Side-chain swaps in a minibinder against an Actinomycetes helix-turn-helix protein

The target is a helix-turn-helix protein from Actinomycetes.

Target sequence: MNEQTGRPVLIFDAVAFDAAVKERGYETQADKAGFLGVSRASYSKVTRGLEQPSPKFIAAVLIKLSDPDSPDSLNRFFKAEIR

Starting binder: GNLTFDADAITARARELDPEEGLNIFVEELKKFFGSPDPADYDQGYALLQVLHNFILEKKKEIEANQ

Here is the predicted structure of the unmutated complex.
Amino acid sequence: MNEQTGRPVLIFDAVAFDAAVKERGYETQADKAGFLGVSRASYSKVTRGLEQPSPKFIAAVLIKLSDPDSPDSLNRFFKAEIR
Amino acid sequence: GNLTFDADAITARARELDPEEGLNIFVEELKKFFGSPDPADYDQGYALLQVLHNFILEKKKEIEANQ
């Protein structure tokens, strides 16, 4: 029985992020990491699910991509799961 | 988990600063919650992320209004 013994985690939705930045010309991992101000290695691990997004990573996504006309950016780019 | 935050107090402090510095207040506070081994503190961290998101939207609306 593993119910409620797991830890809630945020999972980065790289597909949604890729769609949001493609029109801005950010297509490679290097471009996307640069856009967020994080290392390429950190970006790679987070998008592969090997590392949780740090608070800095999350804040950068929200700062760069939140749109007052579409205010649900936190739920657009991040999903909560129990692990 | 015993970590808590005061949304009004954090927001008031952030509003007194340049937008970038104000965002750093939230980032430093978030590190406390997401660095905790207690799952309940992580849930509080998510709530704080929602407060940060609202602050970001507030600042973006202010920029648009000031053109």
């Amino acid at each position: 029985m593993n119910e409620q013994t797991g830890r809630p985690v945020l999972i980065f939705d790289a597909v949604a992020f890729d769609a949001a930045v493609k029109e801005r010309g950010y297509e490679t991992q290097a471009d996307k990491a640069g856009f967020l101000g994080v290392s390429r290695a950190s970006y790679s691990k987070v998008t592969r699910g090997l590392e949780q997004p740090s608070p800095k990573f999350i804040a950068a996504v929200l700062i760069k991509l939140s749109d007052p006309d579409s205010p649900d950016s936190l739920n657009r780019f991040f999903k909560a799961e129990i692990r | 988990g015993n970590l808590t935050f005061d949304a009004d107090a954090i927001t008031a402090r952030a509003r007194e600063l340049d937008p970038e510095e104000g965002l750093n207040i939230f980032v430093e506070e978030l590190k406390k919650f997401f660095g905790s081994p207690d799952p309940a503190d992580y849930d509080q961290g998510y709530a704080l992320l929602q407060v940060l998101h609202n602050f970001i939207l507030e600042k973006k609306k202010e920029i648009e209004a000031n053109q």

Every structure and every effect on binding here is a computed prediction, with nothing measured in the lab.

Round 1 looks at His53 to Phe, in the binder's third helix. Predicted call: it reduces binding. The swap replaces a ring that can hydrogen bond with a purely hydrophobic one, but neither version is placed reliably on the target, so there are no contacts to explain the result. The starting design remains the incumbent, meaning the best so far.

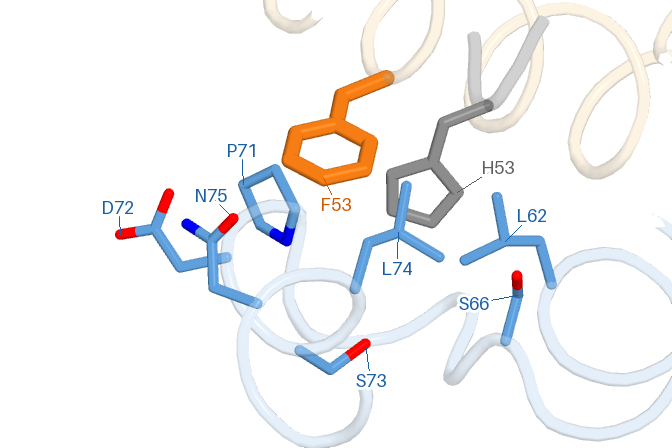
His53 to Phe, with the old side chain in gray, the new one in orange, and target residues including Leu62, Ser66 and Leu74 in blue. The close-ups each come from a single predicted structure, whose polar contacts are dashed; the description keeps to bonds found in a majority of the models.

When you put Glu64 to Arg into the third helix in round 2, predicted affinity rises sharply. The binder now has a well-defined position on the target, with Arg64 forming salt bridges to target Asp67 and Asp69. A glutamate would probably be repelled by that acidic loop, whereas arginine complements it. The swap carries forward.

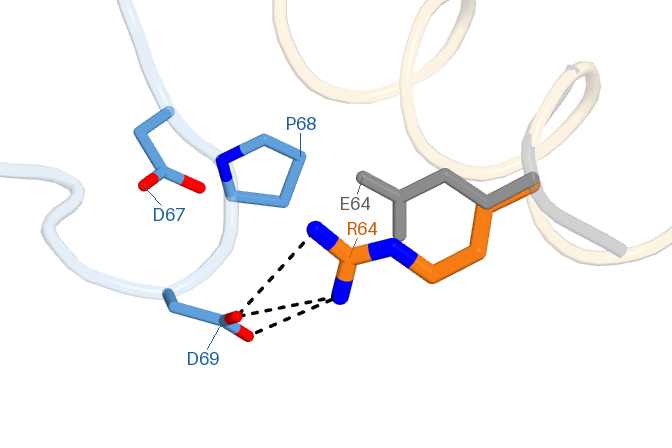
Glu64 to Arg, with target Asp67, Pro68 and Asp69.

In terms of predicted binding, round 3's Lys31 to Asp, in the second helix, makes the binder superior to the incumbent. The lysine only grazes target Pro55, while the aspartate rests against it. The next target residue is Lys56, so trading a positive charge for a negative one may also help, although no salt bridge appears. Asp31 is kept.

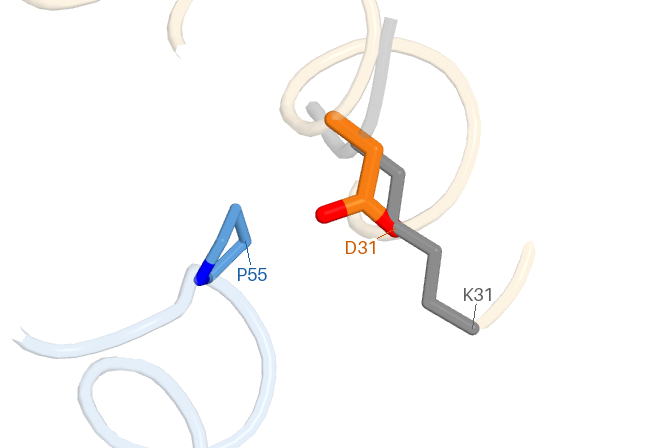
Lys31 to Asp, with target Pro55.

Round 4 tries Lys60 to Arg in the third helix, and the predicted call is much weaker binding. Binder Lys60 hydrogen bonds to the backbone of target Ile63 and Ser66 and lies against both residues and Pro68. Arginine keeps those bonds but loses the packing on Ile63, and binder Leu57 comes off target Pro68. Since the charge is unchanged, the likely problem is that arginine's broad, flat tip fits poorly at the end of this target helix. Lys60 stays.

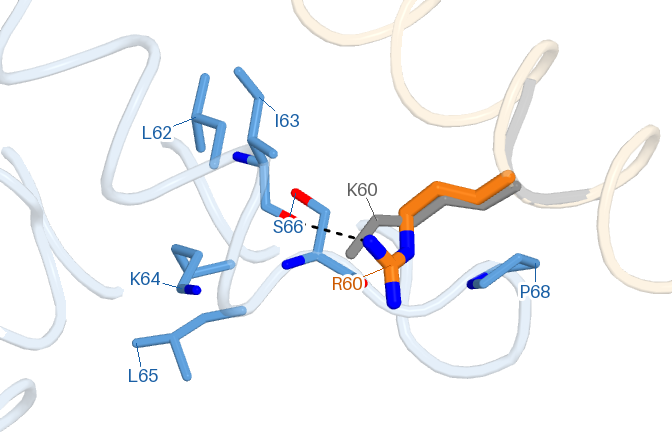
Lys60 to Arg, with target residues including Ile63, Ser66 and Pro68.

Put Gln50 to Asp into the third helix, as round 5 does, and modelled affinity falls. Both side chains merely brush target Leu74, while elsewhere binder Val27 loses contact with target Lys56. The local contacts explain little, though aspartate's low preference for the middle of a helix could contribute. The incumbent keeps Gln50.

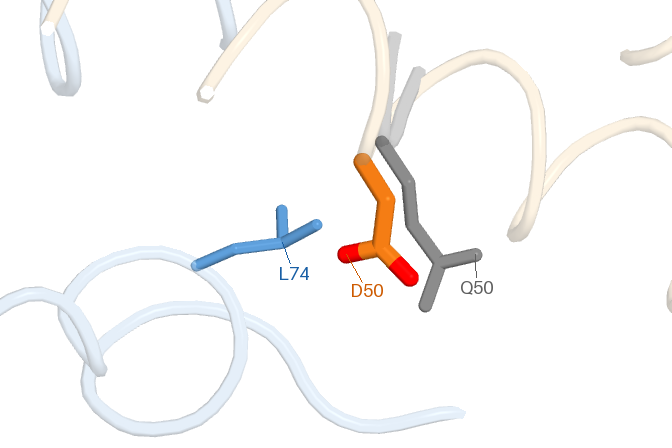
Gln50 to Asp, with target Leu74.

In round 6, His53 to Asn is expected to leave binding on par with the incumbent. Binder His53 sits against target Leu62, Ser73 and Leu74 and hydrogen bonds to Ser66. The smaller asparagine gives up Ser73 and Leu74 but retains Leu62 and the hydrogen bond, and binder Leu52 picks up target Ala59. Some packing here seems expendable when the polar contact survives. With no clear gain, His53 stays.

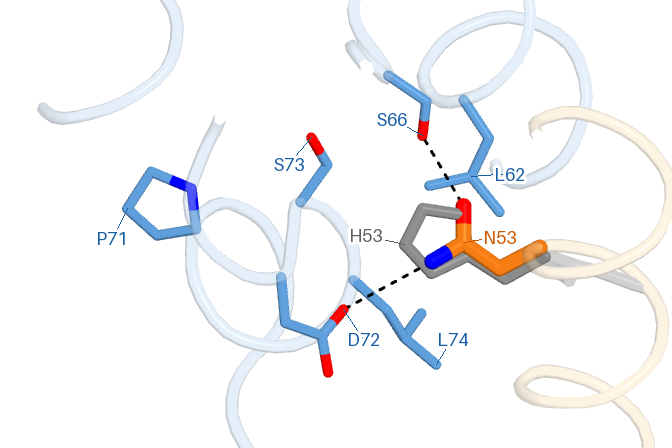
His53 to Asn, with target residues including Leu62, Ser66, Ser73 and Leu74.

Round 7 looks at Pro37 to Glu, in the loop between the binder's second and third helices. Predicted call: essentially no change in binding. Either residue makes only glancing contact with target Arg7. You might expect glutamate to pair with that arginine, but no salt bridge forms in the model, and the swap is dropped.

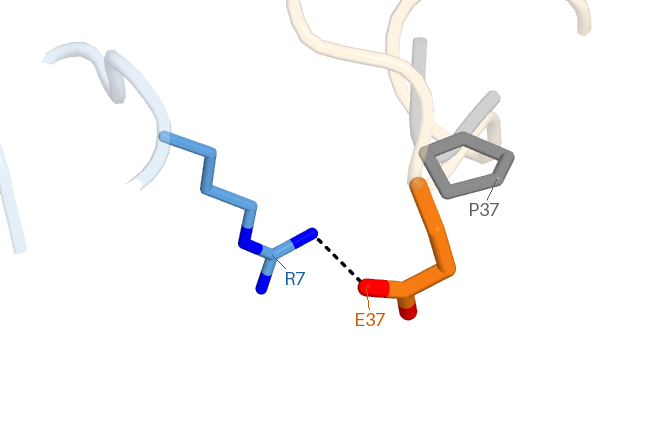
Pro37 to Glu, with target Arg7.

When you put Asp31 to Met into the binder in round 8, predicted affinity falls. Methionine lies against target Pro55 just as aspartate does, so that contact alone cannot account for the difference. The position may prefer a short, negatively charged side chain, which would also fit the earlier comparison with lysine. Asp31 remains.

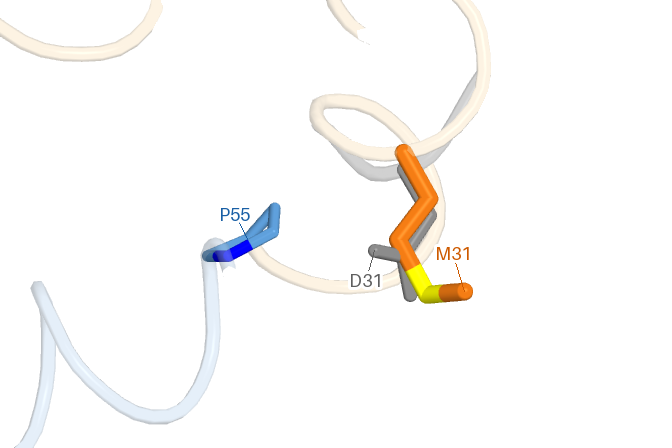
Asp31 to Met, with target Pro55.

Round 9 repeats His53 to Phe, now with Arg64 and Asp31 present, and predicted binding is inferior to the incumbent's. Phenylalanine keeps the packing on target Leu62, Ser73 and Leu74 and adds Pro71, but it cannot hydrogen bond to Ser66. Binder Leu57 also leaves target Ser66 and Pro68. New hydrogen bonds from binder Tyr42 to the target Leu10 backbone and from binder Lys60 to target Ser66 apparently do not compensate. Taken with the tolerated asparagine, this suggests that a polar group at position 53 matters more than extra hydrophobic surface. His53 is retained.

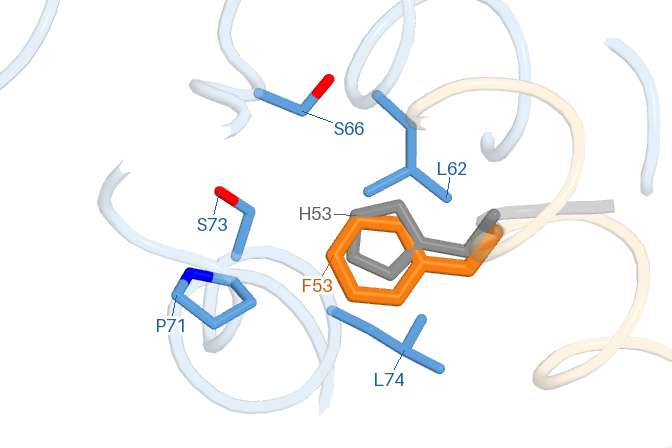
His53 to Phe, with target Leu62, Ser66, Pro71, Ser73 and Leu74.

Round 10 tries Tyr46 to Ile in the third helix. Predicted call: it enhances binding. The tyrosine touches target Leu10 and Leu74 and hydrogen bonds to Asn75, whereas isoleucine keeps only Leu10. Binder Val27 also loses target Lys56. However, binder Tyr42, a helical turn from the swap, gains hydrogen bonds to the target Leu10 backbone and to Gln52. A plausible reading is that the smaller side chain lets its neighbor settle against the target's strand. Ile46 joins the incumbent.

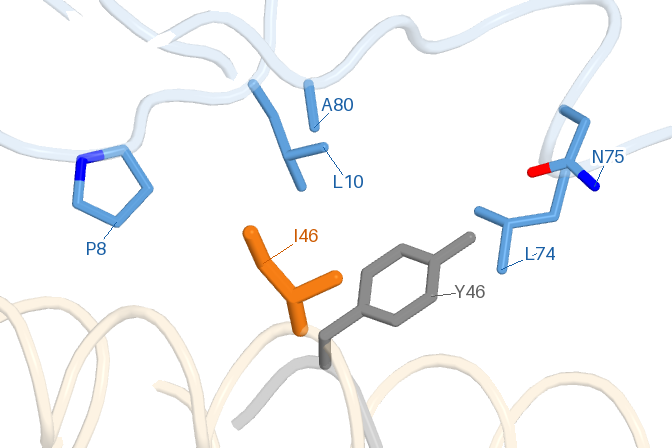
Tyr46 to Ile, with target residues including Leu10, Leu74 and Asn75.

With Leu23 to Ala in the second helix in round 11, computed affinity holds. Alanine hardly reaches target Ile63, which the leucine leans on. Binder Ser36 loses its backbone hydrogen bond to target Arg7, binder Tyr42 its bond to target Gln52, and binder Lys60 its packing on target Ile63. In exchange, binder Val27 meets target Pro55 and Lys56, and binder Leu52 meets target Ala59. The changes seem to cancel, and Leu23 stays.

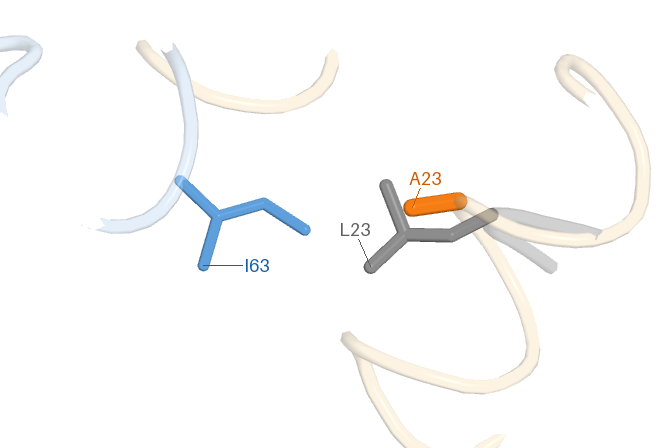
Leu23 to Ala, with target Ile63.

In terms of predicted binding, round 12's Leu49 to Met, in the third helix, leaves the binder level with the incumbent. Leucine contacts target Ile58 and Leu74, and the longer methionine also reaches Leu10 and Phe78. Binder Leu52 gains target Ala59, but binder Phe34 and Ile46 both lose target Leu10. Methionine may simply be taking over hydrophobic surface that its neighbors already cover. It is not carried forward.

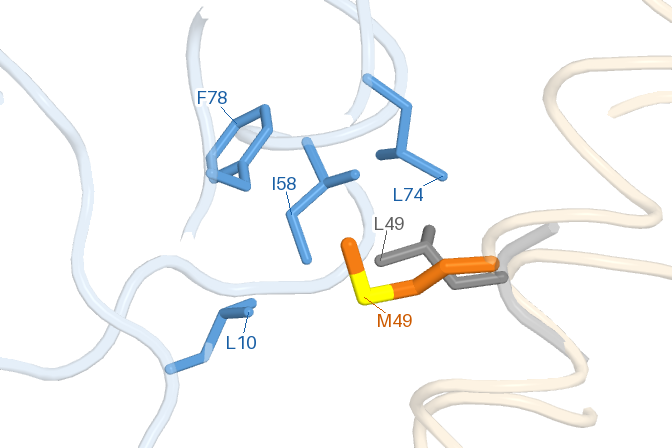
Leu49 to Met, with target Leu10, Ile58, Leu74 and Phe78.

Round 13 looks at Asp31 to Leu, and the prediction is reduced binding. The contact with target Pro55 persists, so again the contacts offer no explanation. Aspartate now ranks above lysine, methionine and leucine, consistent with a preference for a small acidic residue, though these swaps do not separate size from charge. The incumbent is unchanged.

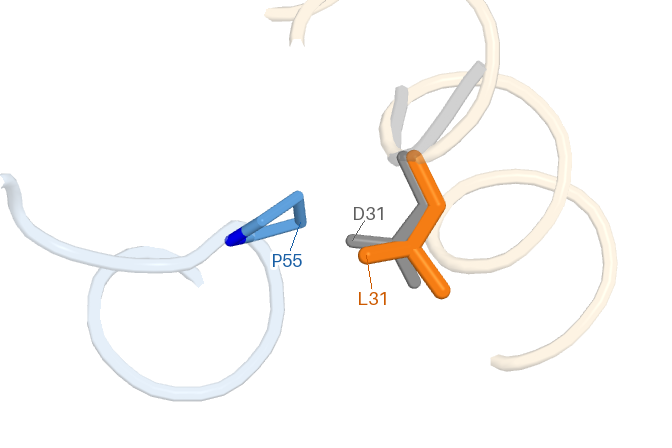
Asp31 to Leu, with target Pro55.

When you put Phe34 to Tyr into the second helix in round 14, predicted affinity drops steeply. Phenylalanine spans target Leu10 and Pro55, while tyrosine holds only Pro55. Binder Asp31 also comes away from target Pro55, and binder Tyr42 loses its hydrogen bond to target Gln52. The added hydroxyl probably finds neither room nor a partner in this hydrophobic spot, shifting the ring and its surroundings. Phe34 stays.

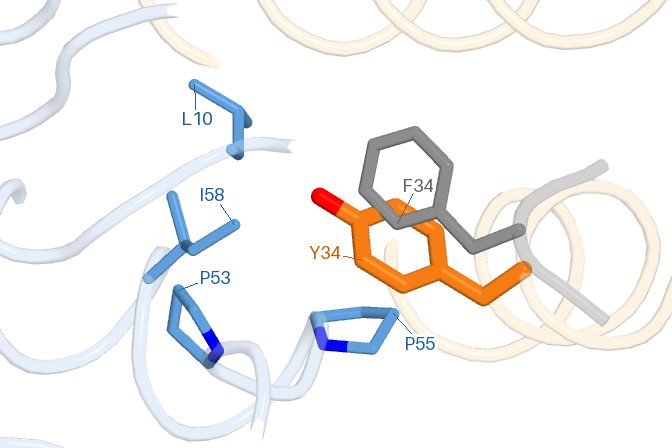
Phe34 to Tyr, with target Leu10, Pro53, Pro55 and Ile58.

In round 15, Lys60 to Tyr is expected to give a weaker binder than the incumbent. Tyrosine keeps the hydrogen bond to the target Ile63 backbone but loses the one to Ser66, along with the packing on Ile63. Binder Ser36 lets go of target Arg7, and binder Leu57 of target Pro68. As with arginine, a bulkier end group seems a poorer fit than slender lysine, which is retained.

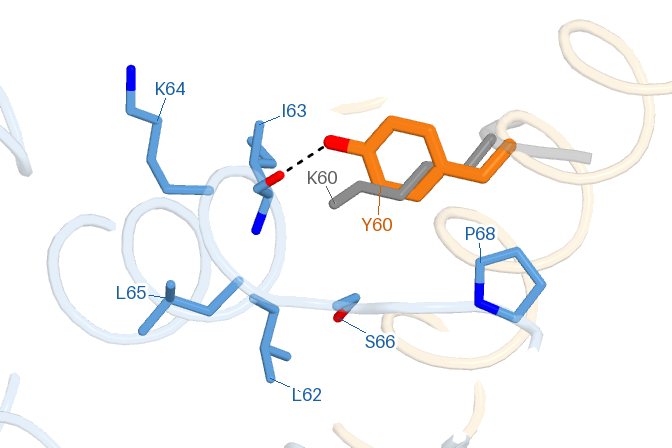
Lys60 to Tyr, with target residues including Ile63, Ser66 and Pro68.

Round 16 tries Asp43 to Leu, early in the third helix. Predicted call: it enhances binding. Both side chains rest on target Pro8, and the only contact change is that binder Leu57 loses target Pro68, so no new contact explains the gain. Leucine likely suits the nonpolar proline ring better than a carboxylate does, and it is also a better helix former. Leu43 is kept.

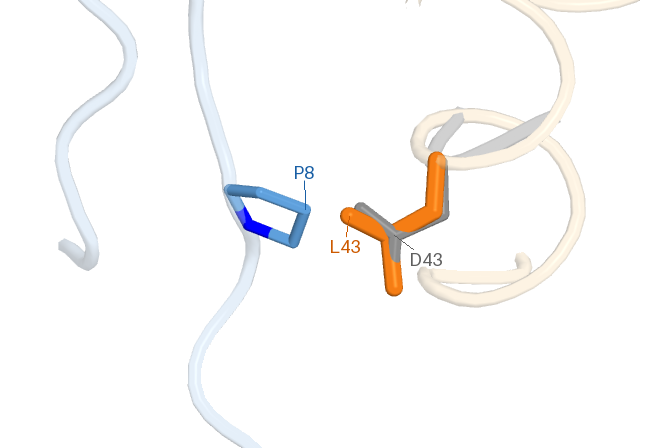
Asp43 to Leu, with target Pro8.

The best design overall combines Lys31 to Asp, Asp43 to Leu, Tyr46 to Ile and Glu64 to Arg. It is predicted to bind far better than the starting design, and its interface is modelled with confidence.

Its sequence: GNLTFDADAITARARELDPEEGLNIFVEELDKFFGSPDPADYLQGIALLQVLHNFILEKKKEIRANQ

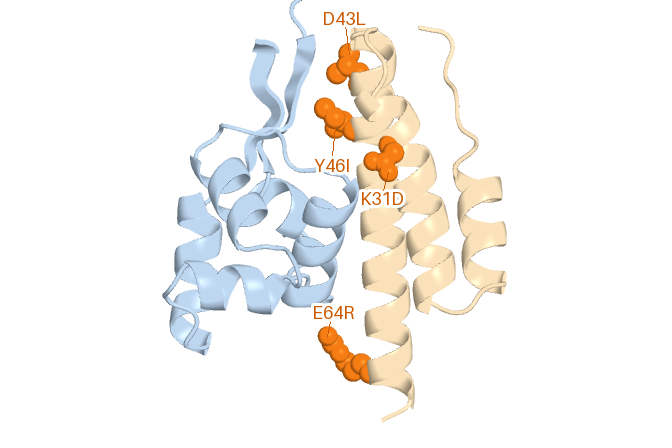
The whole final complex, with the target in pale blue, the binder in pale orange, and side chains that differ from the start as orange spheres.

For this target, the predictions favor an interface carried mainly by the binder's third helix. At one end they favor a positive charge at binder position 64, where arginine pairs with target Asp67 and Asp69, and lysine at 60 to reach the backbone of target Ile63 and Ser66. Binder position 53 does best with a side chain that can hydrogen bond to target Ser66, either histidine or asparagine.

Toward the other end, they favor aliphatic side chains: leucine at binder position 43 against target Pro8, isoleucine at 46 against target Leu10, and leucine or methionine at 49 against target Ile58 and Leu74. Binder Tyr42 supplies hydrogen bonds there, though it is never swapped itself. On the second helix, they favor phenylalanine at 34 and aspartate at 31, both beside target Pro55. Binder positions 23 and 37 tolerate the swaps tried.

The binder changes most disfavored by the predictions are two that look conservative, Lys60 to Arg and Phe34 to Tyr. They also argue against tyrosine at 46 or 60, phenylalanine at 53, aspartate at 43 or 50, glutamate at 64, and lysine, methionine or leucine at 31.